User: How does a small protein hold on to a site that mixes nonpolar side chains, a stretch of loop and charged residues? The target is a bacterial ribulose-phosphate 3-epimerase, and the design is a 64-residue minibinder.

Target: MKKIQISPSILSADFSQLRNEIKRLEEGGADMIHVDVMDGHFVPNLTMGPPIIKSLRKFTKLPFDVHLMISPVHKYIKDYADAGADIITIHPEATENLAVSIDHIKSLGKKVGVSLNPESKINLITDLLNQIDLVLIMSVNPGFGGQKFMPEVLEKIKELKKIRDQKNIDFDIEIDGGINFDNNKLAIEAGANILVSGTTIFKNNNGDIKKNIDLLKSS

Starting binder: MSRRERRRAEAARLRRRYVAIYRKLAARYRASGGGLDPDEELTKRYLEEFFELLARYFRVRARI

Co-folded model of the target and the binder:
């Protein structure tokens, strides 16, 4: 069983005290900081672009778990690596050549992630699983807040865990979208070992970040 | 004005505001050669306002 890690989404932080919020995440036991980068479809491009990521880099030594919801993504990989991303996760549909983009991220010394939307099938990435560090399974449609968890994606996680075990390859399975105390156990039992969560971490239990992270890790 | 139309108009106003702030941050990023000091008062205020508007934008968008 892989260690359960928590990647809080900074979009849910109290931005009037952003440096303090990030310190509270560190002290509360967060394993990384989840940074969602979006363009065109939901927000103008560059909403979480390199300037934002670079500015946040000084606040923490935690890994930056950067999810690029941009297209064409292959043109911007280096910019995000230089800005301070530690994990760079891309959508297969956003690059002209996924294998080349994976190699590019690795050549920059970064961990490579590949994300699947709820409707996307794992066969898009099966042949590349031995070359990636992380598969991100979206349990909501990307780019919108407030969506409800889609439990049907758990079947993709179970299948990925089976393939990982059968082929003895080493990648993390991350889930993002509506993760809270009602569904974290289901995700973990399916095989996810990295949980992205926002409002649950920052707002539940009177904002006790450590308690909320501990509860999300428990199955 | 319908509730949906009001929410779309509010989202559009919020987007224009945080994009304007983002552009100021990007200009400072370029001028500093890829450095940006989050402890500098103007940069700190821009970052705080940017994230506040972005969070409000997503909250409004979720209701459309």

Advisor: It has to cover nonpolar surface while accommodating the polar groups nearby, here using two helices and their connecting loop. Every structure and every shift in binding that follows comes from computation, not experiment.

User: Is binding gained or reduced with the binder mutation L36I?

Advisor: Gained, by prediction, so this candidate becomes the baseline, the best design so far. In the binder's loop, leucine rests on target P51, whereas isoleucine meets target K54, perhaps fitting the lysine's hydrocarbon stem. Binder Y18 and F58 also pick up target L46 and N45, respectively.

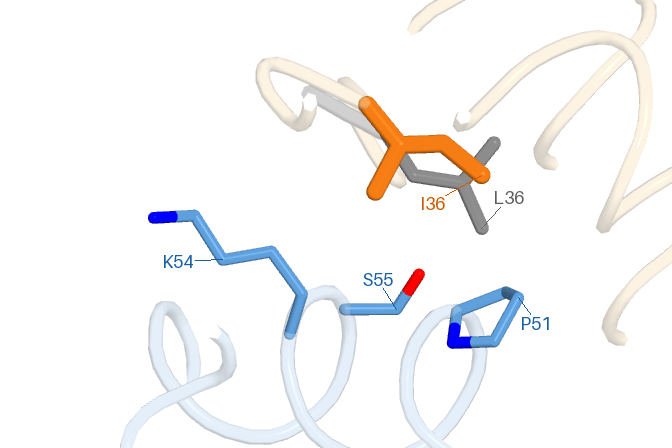
L36I beside target P51, K54 and S55, with the old side chain gray, the new one orange and target residues blue. Each close-up shows one of several predicted models, with close polar atoms joined by dashes; the discussion ignores those that don't recur across predictions.

User: True or false: R15Q with F50Y would cost some binding.

Advisor: False; predicted binding improves, and both mutations carry forward. On helix 1, Q15 gives up arginine's hydrogen bond to the target's P44 backbone. On helix 2, Y50 keeps phenylalanine's contact with target I52 and replaces packing on target M48 with a hydrogen bond to its backbone. The added hydroxyl plausibly helps, though neither mutation is tested alone.

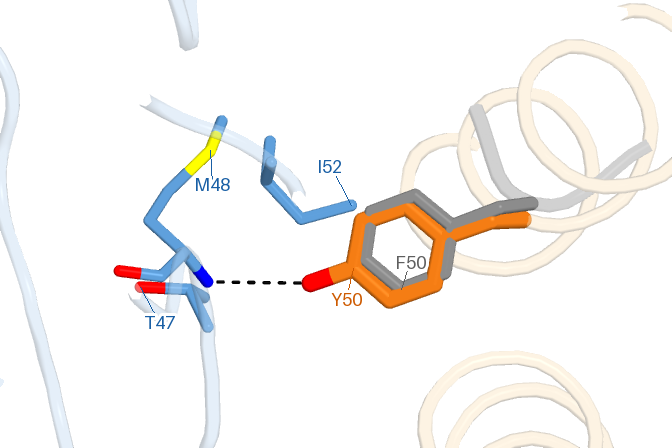
F50Y with target T47, M48 and I52.

User: What does D39L do to complex formation?

Advisor: It is predicted to disfavor it strongly. Binder D39, in the loop, forms a salt bridge with target R19, which leucine cannot do. That loss may matter, but the candidate has no reliable modelled pose.

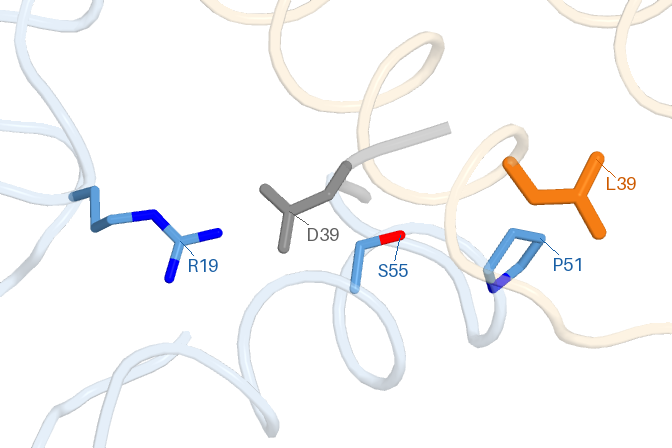
D39L overlaid on the baseline pose, near target R19, P51 and S55.

User: How should Q15H, Y18L and V19L together rank against the baseline?

Advisor: Below it in predicted binding. On helix 1, H15 reaches target L46, which glutamine only brushes, and L19 keeps valine's contact there. L18, however, loses tyrosine's packing and backbone hydrogen bond with that residue. This may outweigh new hydrogen bonds from binder Y57 and R61 to target P44 and N45.

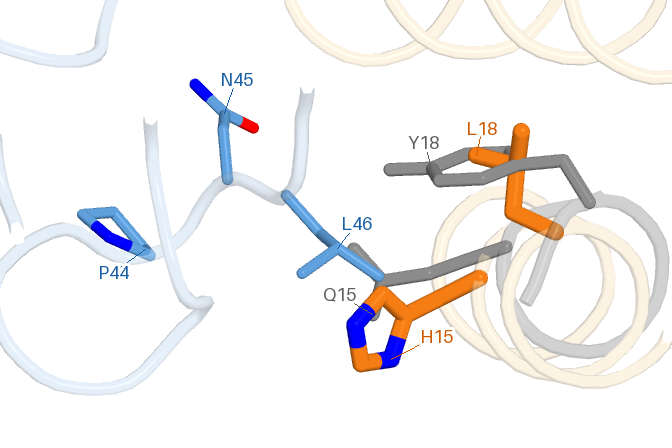
Q15H and Y18L with target P44, N45 and L46.

User: Is this a worse binder after L25W and A26Y?

Advisor: Yes, it is expected to bind far worse. Both helix 1 positions go from grazing target P51 to lying against it, and Y26 also contacts target P50 and hydrogen-bonds to target D79. Yet binder I36, D37 and P38 lose target K54, K58 and F59, respectively. The bulky rings may displace the binder's loop.

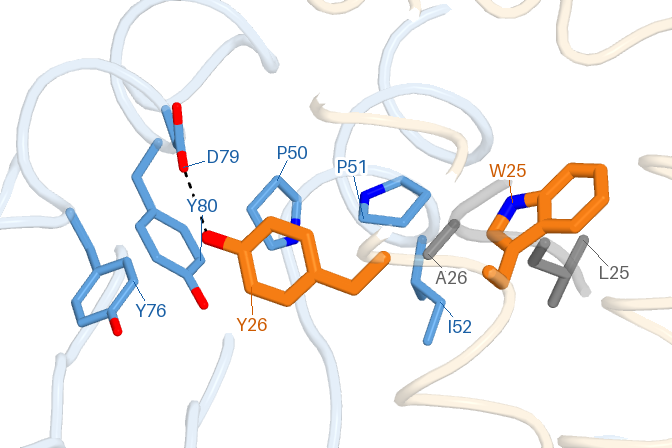
L25W and A26Y near target P50, P51, I52 and D79.

User: Would V19Y, L25Y and F51M strengthen the grip?

Advisor: No, the predicted grip is much weaker. In the baseline, binder V19 touches target L46, binder L25 skims target P51 and I52, and F51 on helix 2 nestles among target F15, L18, M48, I52 and L56. Methionine may fill that nonpolar patch less well, but without a dependable pose the cause stays open.

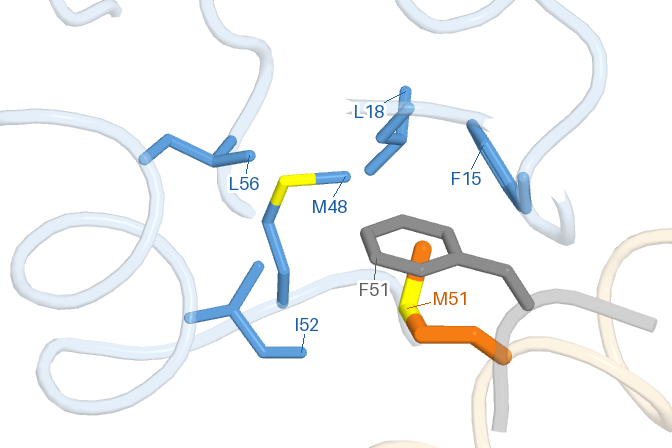
F51M among target F15, L18, M48, I52 and L56.

User: Do Y29I, D37V and L47Q raise or reduce binding?

Advisor: They sharply reduce predicted binding and leave the pose uncertain. Y29 on helix 1 ordinarily covers target P50, P51 and K54, loop residue D37 pairs with target K58, and L47 on helix 2 meets target S55. Removing a ring, a charge and a nonpolar side chain together obscures which matters most.

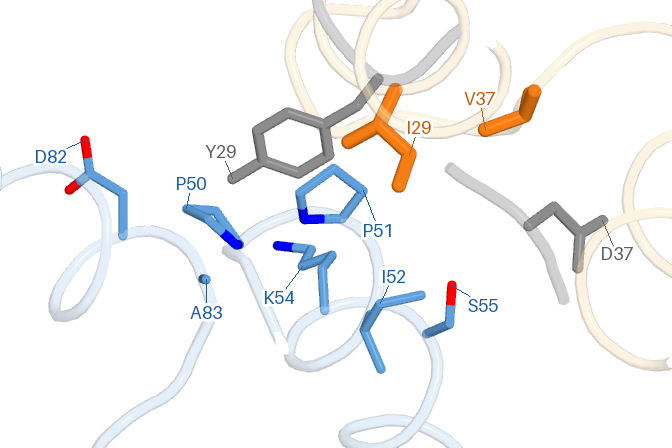
Y29I and D37V overlaid on the baseline pose, near target P50, P51, K54 and S55.

User: True or false: R28I, E52D and A55G would sacrifice binding.

Advisor: False; computed binding improves, and all three join the baseline. Positions 28 on helix 1 and 52 on helix 2 make no lasting target contact before or after. G55 only grazes target F15, which alanine packs against. The contacts do not explain this gain.

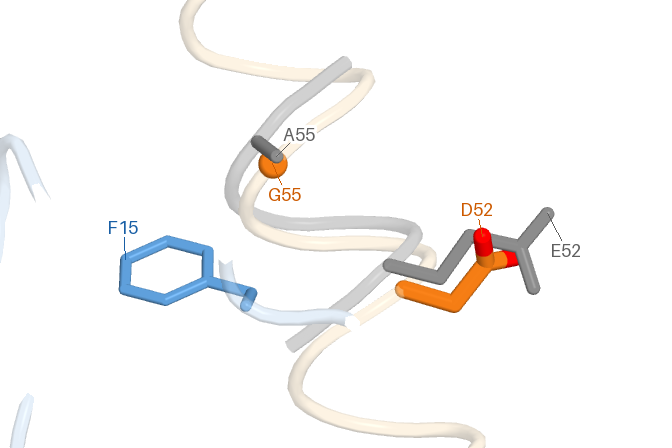
A55G and E52D with target F15.

User: Predict how I36L, Y50F and G55A affect complex formation.

Advisor: It is predicted to be heavily disfavored. Binder L36 trades target K54 for P51 and S55, F50 loses the hydrogen bond to target M48, and A55 regains target F15. Binder F51 also loses target L56. Each mutation undoes part or all of an earlier improving step, so the cost may be shared.

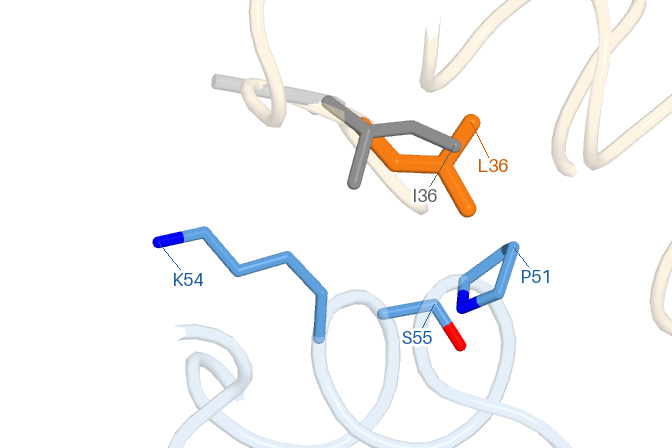
I36L with target P51, K54 and S55.

User: Where does a candidate with L25Y and I36G rank?

Advisor: Far below the baseline in predicted binding, with no trustworthy pose. Glycine removes the side chain that meets target K54 and may loosen the binder's loop, while tyrosine adds bulk where leucine just skims target P51 and I52.

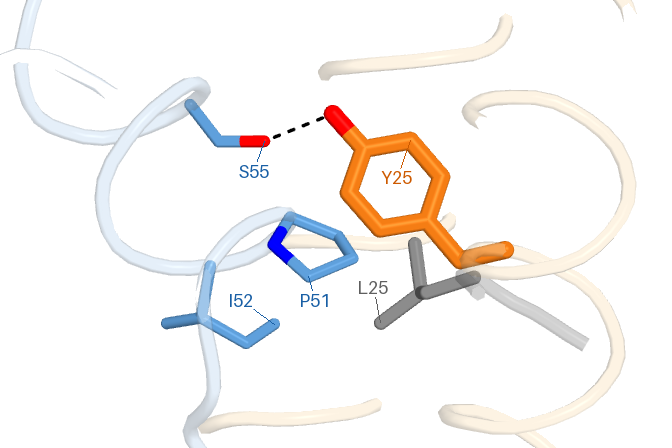
L25Y with target P51, I52 and S55.

User: Do F51Y, G55P and Y57Q make a poorer binder?

Advisor: Yes, a much poorer one by prediction, and its placement is unresolved. All three sit on helix 2. Y51 could push a hydroxyl into the nonpolar patch, P55 could distort the helix near target F15, and Q57 replaces a tyrosine that both packs against and hydrogen-bonds to target N45.

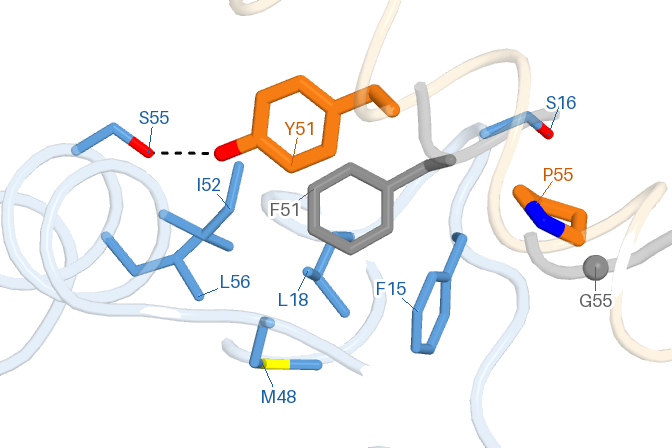
F51Y and G55P near target F15, L18, M48, I52 and L56.

User: Would I36L with Y50R tighten the hold?

Advisor: No, the modelled hold weakens greatly, and no clear pose emerges. The mutations put at risk isoleucine's contact with target K54 and tyrosine's with target M48 and I52. Arginine can donate hydrogen bonds, but its charge probably suits these nonpolar neighbors poorly.

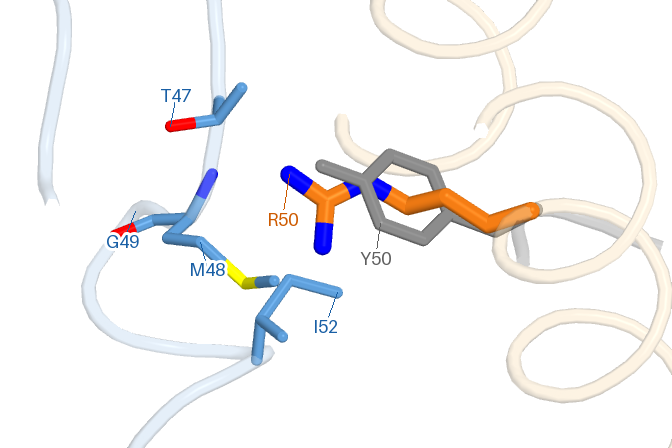
Y50R overlaid on the baseline pose, near target T47, M48, G49 and I52.

User: Is binding gained or lost with A26Q?

Advisor: Neither; predicted binding is about the same, so the baseline keeps alanine. Glutamine lies against target P51, which alanine scarcely reaches, but the extra contact brings no evident benefit.

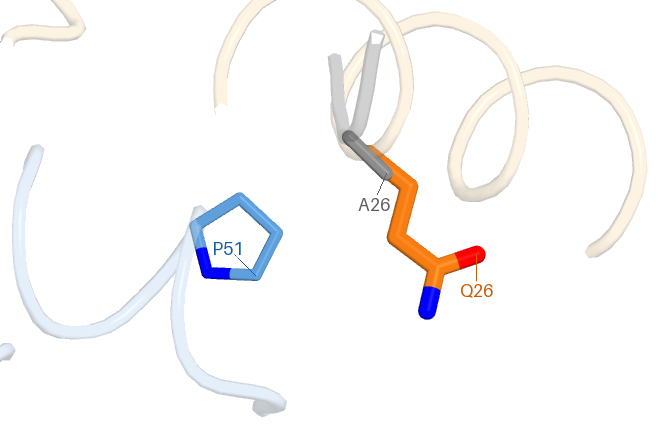
A26Q with target P51.

User: True or false: Y50S with R61Y would cost binding.

Advisor: True, predicted binding falls. S50 loses the hydrogen bond to target M48 and most contact with target I52, probably because serine is too short. Binder D37 also loses its salt bridge. Y61 on helix 2 meets target N45 more fully than arginine does, apparently without compensating.

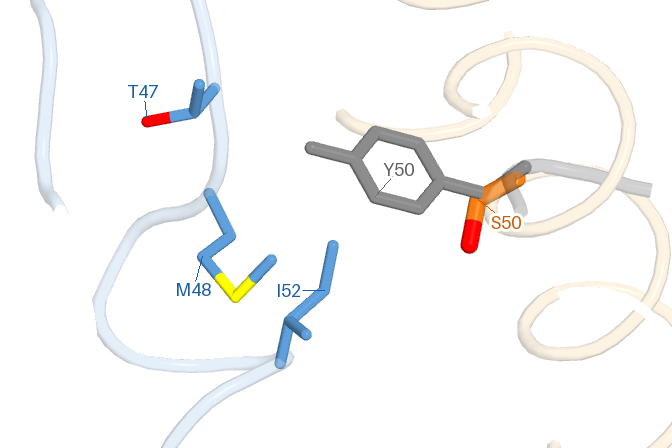
Y50S with target T47, M48 and I52.

User: What is the outlook for complex formation with I36D?

Advisor: It is predicted to be strongly disfavored. Aspartate keeps no stable target contact, although isoleucine's partner, target K54, is positively charged. Binder P38 also leaves target S55, K58 and F59. This suggests that nonpolar packing at position 36 helps seat the binder's loop.

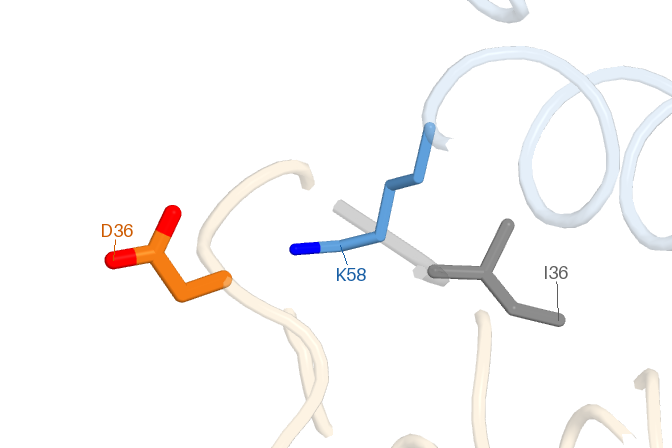
I36D near target K58, with the baseline binder overlaid on the candidate's pose.

User: How does Q15R with P38D compare with the baseline?

Advisor: It ranks lower in predicted binding. R15 restores the hydrogen bond to the target's P44 backbone, and D38 swaps proline's packing for salt bridges with target R19 and K58. However, binder D39 and D37 lose their respective bridges to those residues, so the new acid may merely compete with its neighbors.

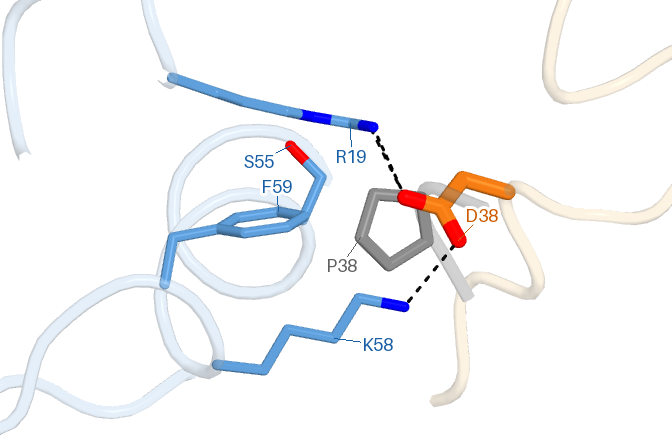
P38D with target R19, S55, K58 and F59.

User: Would P38Q and Y57L give a firmer grip?

Advisor: No, the expected grip is far weaker, with no convincing pose. Glutamine replaces the rigid ring lying on target S55, K58 and F59, and leucine cannot make tyrosine's hydrogen bond to target N45. Either loss could contribute.

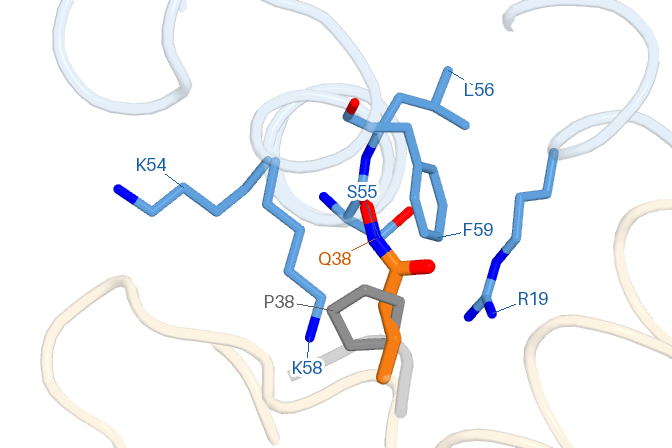
P38Q near target S55, K58 and F59.

User: Which design is best overall?

Advisor: The one carrying R15Q, R28I, L36I, F50Y, E52D and A55G. It is predicted to bind far better than the start, and its interface is modelled with confidence.

Final binder: MSRRERRRAEAARLQRRYVAIYRKLAAIYRASGGGIDPDEELTKRYLEEYFDLLGRYFRVRARI

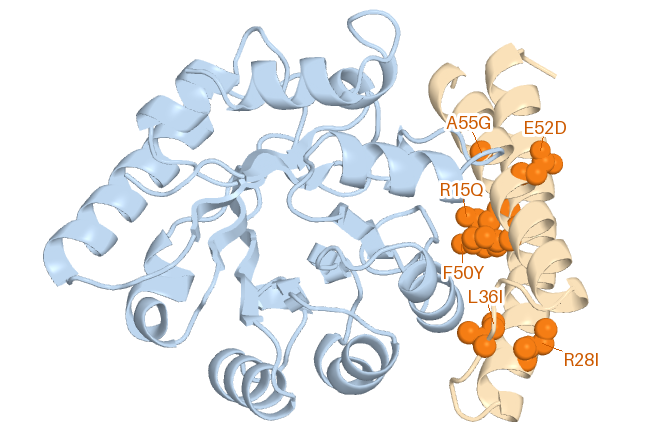
The final complex, with the target pale blue, the binder pale orange and side chains that differ from the start as orange spheres.

User: What does this target want from a binder?

Advisor: The predictions favor aromatic rings over its nonpolar surface: binder F51 in the patch around target F15 and I52, and binder Y22 and Y29 around target P51. Along the target's loop they favor tyrosines, with binder Y18 and Y50 hydrogen-bonding to the backbone of target L46 and M48, and binder Y57 to target N45. In the binder's loop, they favor I36 and P38 for packing, and acidic D37 and D39 facing target K58 and R19.

The clearest things to avoid, from single mutations, are aspartate at binder position 36 and leucine at 39. Combined mutations argue less directly against large rings at binder positions 25 and 26, replacing its P38, or giving up its interface aromatics. The predictions favor keeping these contacts intact over adding new ones at their expense.